# Nanobody design against an anti-anti-sigma factor from Actinoplanes friuliensis

The starting design is a 116-residue nanobody that meets its target, an anti-anti-sigma factor from Actinoplanes friuliensis, mainly through CDR2 and CDR3. Nothing here has been measured: every structure and outcome comes from a computational prediction.

Target sequence: MVRVTVSGDVDAGTAPMLDRALQQALDQGQDRLEIDLAGVTHFSCAGLVVLVQTAERCRGDFVVVRTAAAVRRLLRVLDPPPLPSASSEGVTAELRF

Starting nanobody: EVQLVESGGGLVQAGGSLGLSCSASGLTSGLYVMGWYRQAPGKQREFVARISSTGNIDYADTVKGRFTISRDNAKNTVYLQMNSLKPEDTAVYYCSSRRLFGPAYWGQGTLVTVSS

Predicted complex (target, then binder):
Amino acid sequence: MVRVTVSGDVDAGTAPMLDRALQQALDQGQDRLEIDLAGVTHFSCAGLVVLVQTAERCRGDFVVVRTAAAVRRLLRVLDPPPLPSASSEGVTAELRF
Amino acid sequence: EVQLVESGGGLVQAGGSLGLSCSASGLTSGLYVMGWYRQAPGKQREFVARISSTGNIDYADTVKGRFTISRDNAKNTVYLQMNSLKPEDTAVYYCSSRRLFGPAYWGQGTLVTVSS
């Protein structure tokens, strides 16, 4: 398992640095990549693109273990809500950060 | 509940071909990455191939040019065409399905045996 912890602003200026760090984490070939975003104070679409591209390239699990409010707002766009009231069982892949 | 069912495994001679399929049910709406992994006896599970819902494809170096992954989004089915099989390809092949952010789900596996 590899964990990447991020703090501060993630925007068009800093997203390339995040991308490089996540590429290095992927290159370690671990079966699980965890990312901790609780320290993020701003999170733009540029950061979201990096996360999506990393997730698509990850050969194992890619999990966001913690989030800040700014991050959660953008992540909802990609991961639609579970079924409204069907069952707690089968609400499966969730973006609990 | 997400369920993944592999099929198509069997015994094949070296140099031969075999097609695997994996049917997924219970997927919620969203983006899924699907793929194939394999585990030979006494070895760690290793990556074989993956395909994203947007069509991005990746292969392990050991199978490039010999294996082809594809998916049918309407059927929630992923396929692995294996050509030019070698004895070292002998393994239990597992289908996987993962949302972009979260843990993977796995099938029970299908055995592929390649005899020399």

Numbering runs sequentially along each chain and follows no antibody scheme.

The nanobody's CDR2 and framework cover the end of a target helix and the following loop, from Glu56 to Arg59. CDR3 lies along the target strand at Asp61 and Phe62, placing its Phe101 in a hydrophobic pocket. Each candidate is made from and compared with the parent sequence, the best design so far.

## 1. Positions 99 and 101

Editing arginine 99 to asparagine and phenylalanine 101 to leucine lowers predicted affinity, and no reliable pose emerges. In the parent, Arg99 forms a salt bridge with target Asp79, while Phe101 nestles among target Leu51, Ala55, Phe62, Leu75, Leu78 and Leu95. The edits remove a charge and shrink a hydrophobic side chain; either could be responsible.

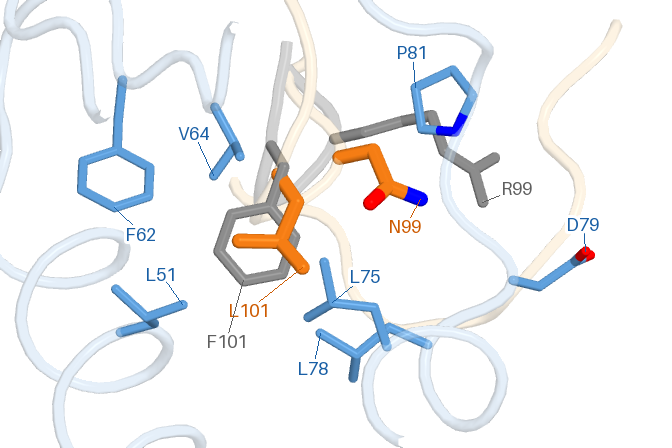
Arginine 99 to asparagine and phenylalanine 101 to leucine near target Phe62, Leu75 and Asp79, with old side chains gray, new ones orange and target residues blue. Each close-up shows one of several predicted models, with close polar atoms joined by dashes; the text goes by what most predictions agree on, which may be fewer bonds.

## 2. Position 50

Arginine 50 to glutamate gives a poorer predicted binder, with no dependable placement. Arg50 hydrogen-bonds to the backbone of target Glu56 and Arg57 and rests against Arg57. Carbonyls exposed at a helix end suit a positive donor, so glutamate is probably repelled.

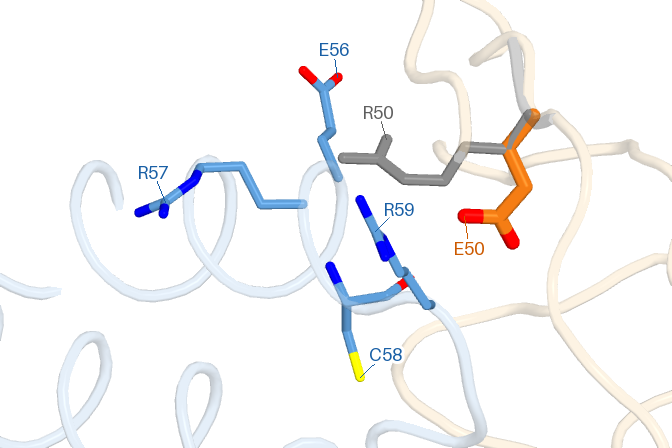
Arginine 50 to glutamate, overlaid on the parent pose beside target Glu56, Arg57 and Arg59.

## 3. Positions 54 and 100

With threonine 54 to isoleucine and leucine 100 to isoleucine, predicted affinity is lower and the pose uncertain. Thr54 hydrogen-bonds to target Glu56, which isoleucine's side chain cannot do. Leu100 touches target Val52 and Ala55, where different branching could alter the fit. The effects cannot be separated.

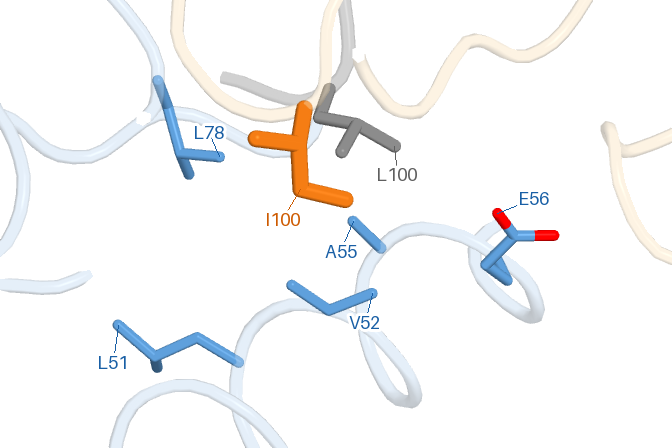
Leucine 100 to isoleucine near target Val52 and Ala55.

## 4. Positions 98 and 104

Arginine 98 to lysine with alanine 104 to proline makes a poorer predicted binder that finds no clear pose. Arg98 hydrogen-bonds to the backbone of target Ala55, Cys58 and Gly60, a spread lysine would struggle to span. Ala104's backbone bonds to target Asp61, and proline lacks an amide hydrogen. Either loss could matter.

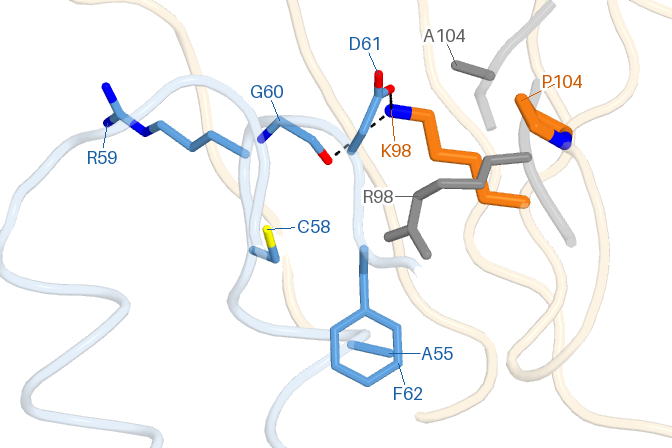
Arginine 98 to lysine and alanine 104 to proline beside target Ala55, Cys58, Gly60 and Asp61.

## 5. Position 28

Threonine 28 to histidine leaves predicted affinity about the same. Thr28, in CDR1, has no steady contact, and histidine only grazes target Asp79, so the position appears peripheral. The edit is not kept.

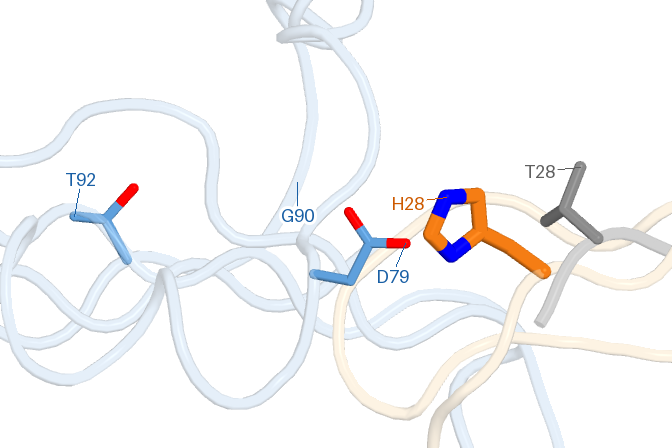
Threonine 28 to histidine near target Asp79.

## 6. Positions 101 and 102

Phenylalanine 101 to isoleucine with glycine 102 to arginine makes little difference to predicted affinity. The pose shifts, and Ile101 keeps target Phe62, Leu75 and Leu78, adding Pro80. Gly102's backbone bond to target Phe62 gives way to Arg102's salt bridge and backbone contact with Asp79. Gains may offset losses, and the parent stays.

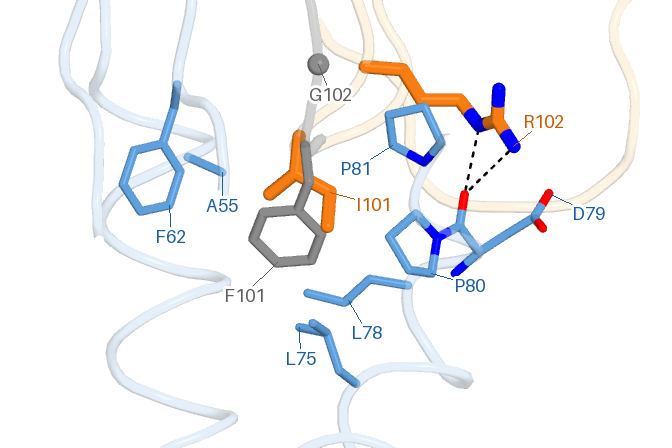
Phenylalanine 101 to isoleucine and glycine 102 to arginine among target Phe62, Leu75, Leu78 and Asp79.

## 7. Positions 50 and 101

Predicted affinity is lower after editing arginine 50 to valine and phenylalanine 101 to lysine, and the complex cannot be placed confidently. Valine cannot supply Arg50's hydrogen bonds, and lysine would bring charge into a hydrophobic pocket. Both are plausible causes.

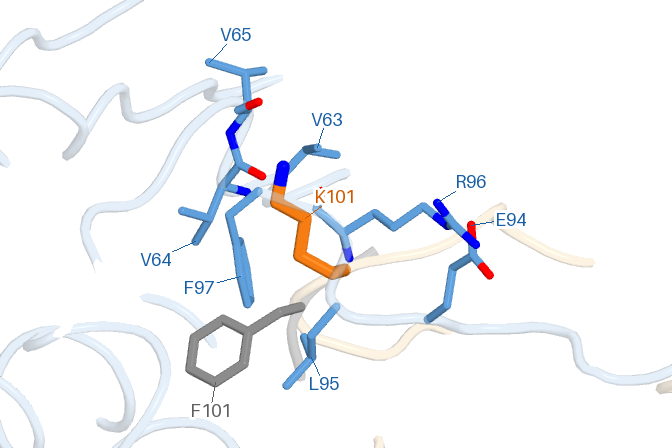
Phenylalanine 101 to lysine, overlaid on the parent pose, with target Val64, Leu95 and Phe97.

## 8. Position 52

Serine 52 to lysine is about as good a predicted binder as the parent, and is set aside. Lysine rests against target Glu56 as serine does, forming no salt bridge. The nanobody's Ser53 gains a hydrogen bond to Glu56, but its Asn56 loses one, and its Asp58 loses a salt bridge with target Arg59.

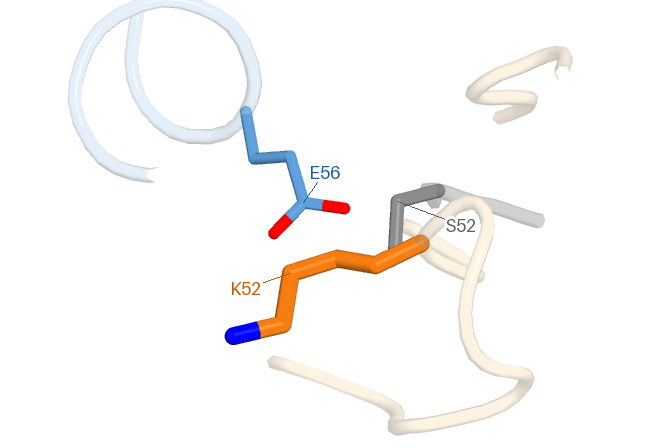
Serine 52 to lysine beside target Glu56.

## 9. Position 98

Arginine 98 to asparagine yields a poorer predicted binder without a trustworthy pose. This edit isolates Arg98. Asparagine is short and neutral, so it probably cannot bridge the backbone of target Ala55, Cys58 and Gly60 as arginine does.

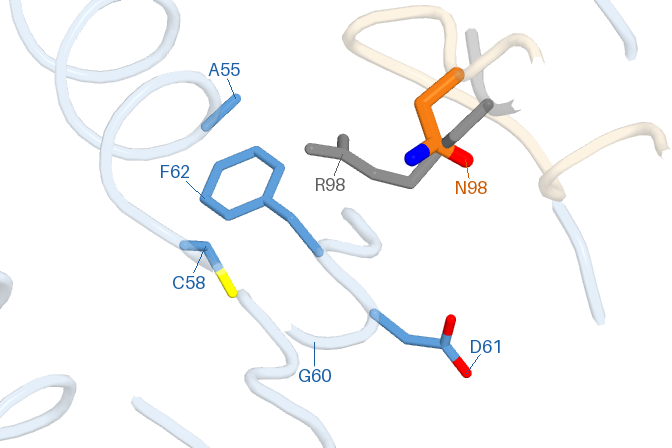
Arginine 98 to asparagine near target Ala55, Cys58 and Gly60.

## 10. Positions 100 and 101

For leucine 100 to isoleucine with phenylalanine 101 to valine, predicted affinity is essentially unchanged. In a shifted pose, Ile100 meets target Leu51 and Val52, while Val101 meets Val64, Leu75 and Pro80. The pocket seems able to accept smaller hydrophobic residues in some combinations. The parent is retained.

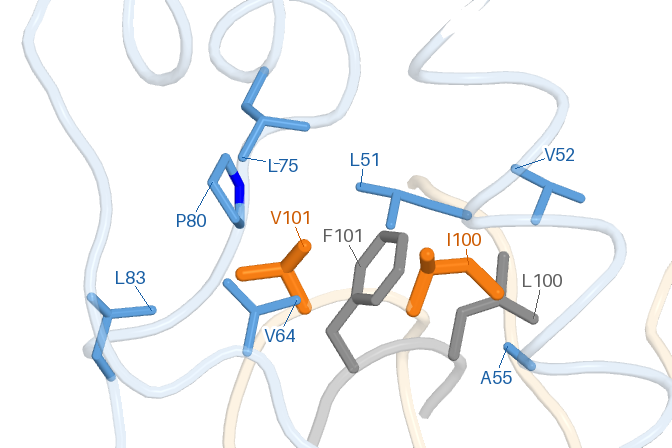
Leucine 100 to isoleucine and phenylalanine 101 to valine among target Leu51, Val52, Val64 and Leu75.

## 11. Position 102

Glycine 102 to valine lowers predicted affinity and leaves the pose unresolved. Gly102 pairs backbone to backbone with target Phe62, which a branched side chain may hinder. Glycine is not obligatory, since candidate 6 tolerates arginine, though with a second edit and a shifted pose.

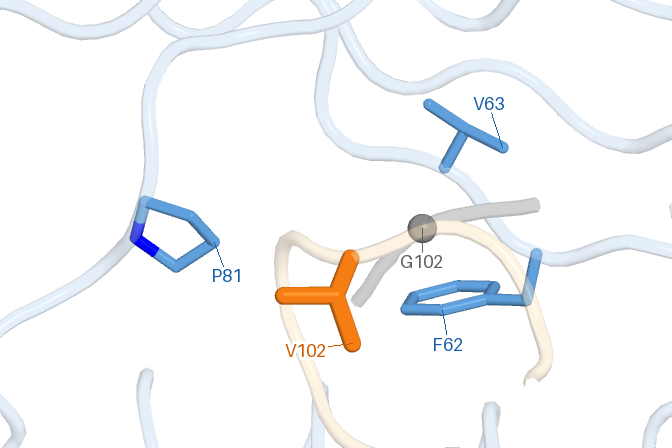
Glycine 102 to valine beside target Phe62, Val63 and Pro81.

## 12. Position 58

Aspartate 58 to glycine produces a poorer predicted binder with no settled pose. The edit removes the salt bridge to target Arg59. Candidate 8 loses that bridge without penalty, so glycine's added flexibility may also contribute.

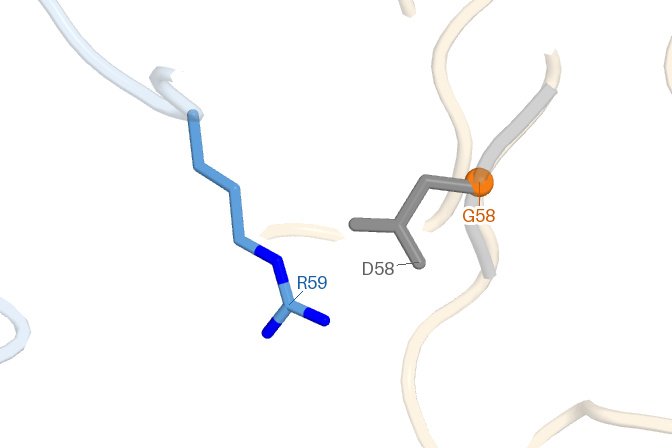
Aspartate 58 to glycine, overlaid on the parent pose beside target Arg59.

## 13. Positions 54 and 103

Threonine 54 to serine with proline 103 to serine gives higher predicted affinity. Ser54 preserves the hydrogen bond to target Glu56. Pro103 only brushes target Asp61 and Val63, whereas Ser103 hydrogen-bonds to Asp61. That bond may explain the gain, but neither edit is tested alone. Both enter the parent sequence.

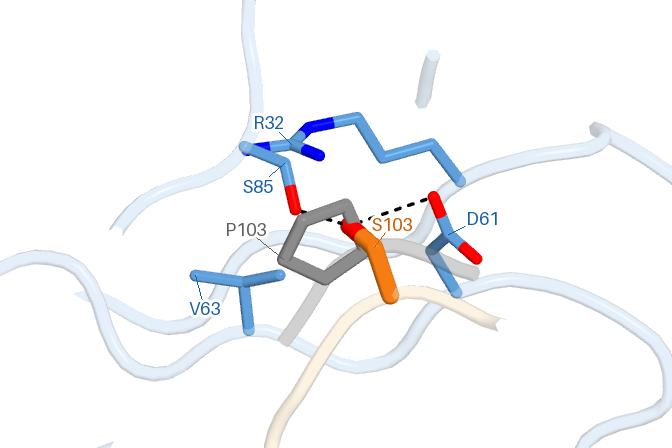
Proline 103 to serine near target Arg32, Asp61 and Val63.

## 14. Position 33

Valine 33 to tyrosine makes a better predicted binder. Valine scarcely reaches target Ala55 and Glu56; tyrosine lies against Glu56 and hydrogen-bonds to its backbone. The nanobody's Tyr32 also engages Glu56, while Ser52 and Ser54 lose contact with it. A long side chain with a hydroxyl seems to suit this helix end, and the edit is carried forward.

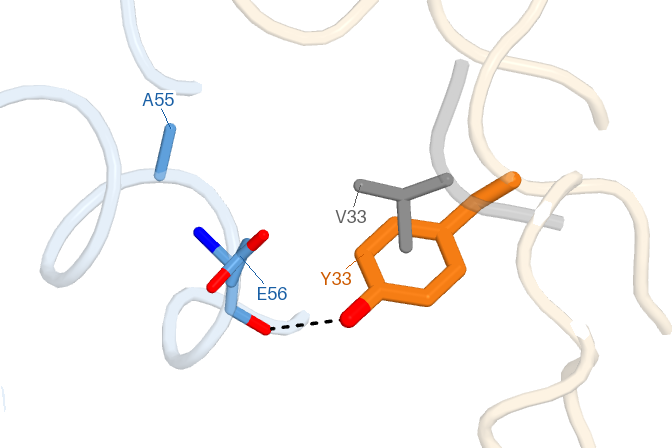
Valine 33 to tyrosine beside target Ala55 and Glu56.

## 15. Position 104

Predicted affinity is higher with alanine 104 to leucine. Leucine keeps the backbone bond to target Asp61 and adds packing against Gly60, probably covering surface that alanine leaves open. Elsewhere, the nanobody's Tyr33 adds hydrogen bonds to target Ala55 and Glu56, and its Ser29 reaches the backbone of target Leu83. This becomes the parent sequence.

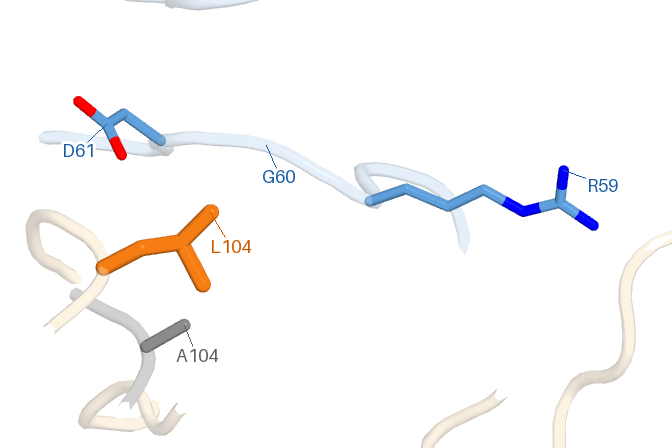
Alanine 104 to leucine beside target Gly60 and Asp61.

## 16. Position 33

Tyrosine 33 to arginine results in lower predicted affinity. Arginine hydrogen-bonds to the backbone of target Cys58 but gives up tyrosine's contacts with Ala55 and Glu56. The ring and hydroxyl apparently fit better than a positive charge, even beside a glutamate. Tyr33 stays.

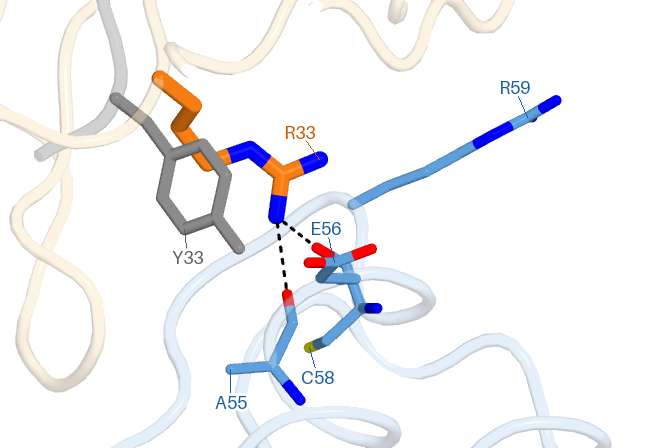
Tyrosine 33 to arginine near target Ala55, Glu56 and Cys58.

## What this target wants

Candidate 15 is the best design overall, a far better predicted binder than the start, with a confidently modelled interface. It carries valine 33 to tyrosine, threonine 54 to serine, proline 103 to serine and alanine 104 to leucine.

Final nanobody: EVQLVESGGGLVQAGGSLGLSCSASGLTSGLYYMGWYRQAPGKQREFVARISSSGNIDYADTVKGRFTISRDNAKNTVYLQMNSLKPEDTAVYYCSSRRLFGSLYWGQGTLVTVSS

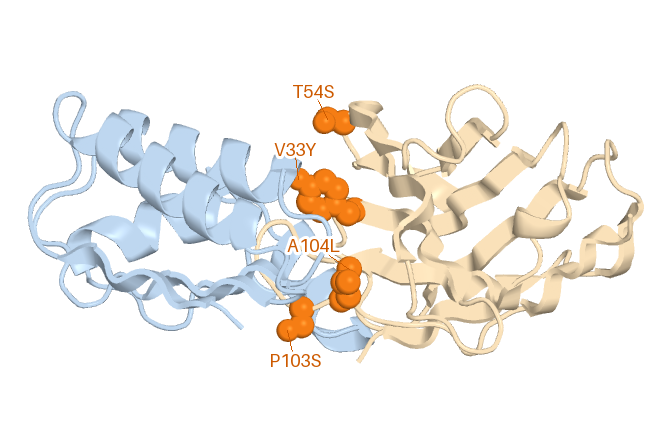
The final complex, with the target pale blue, the nanobody pale orange and side chains that differ from the start as orange spheres.

The predictions favor hydrogen-bond donors around the target's helix end, Ala55 to Gly60: arginines at nanobody positions 50 and 98, and tyrosine at 33. They also favor keeping the nanobody's Asp58 opposite target Arg59. Its Arg99 pairs with target Asp79, though it is never edited alone.

In CDR3, the predictions favor a hydrophobic residue at 101 for the pocket around target Phe62 and Leu75. Phenylalanine serves, and isoleucine or valine holds level in paired edits. Along the target strand, they favor glycine at 102 and leucine at 104, both making backbone hydrogen bonds. Serine at 103, adopted together with Ser54, bonds to target Arg32 in the final model.

The single edits to avoid are glutamate at 50, asparagine at 98, glycine at 58, valine at 102 and arginine in place of Tyr33. Lysine at 101 and proline at 104 are chemically suspect, but appear only alongside other edits.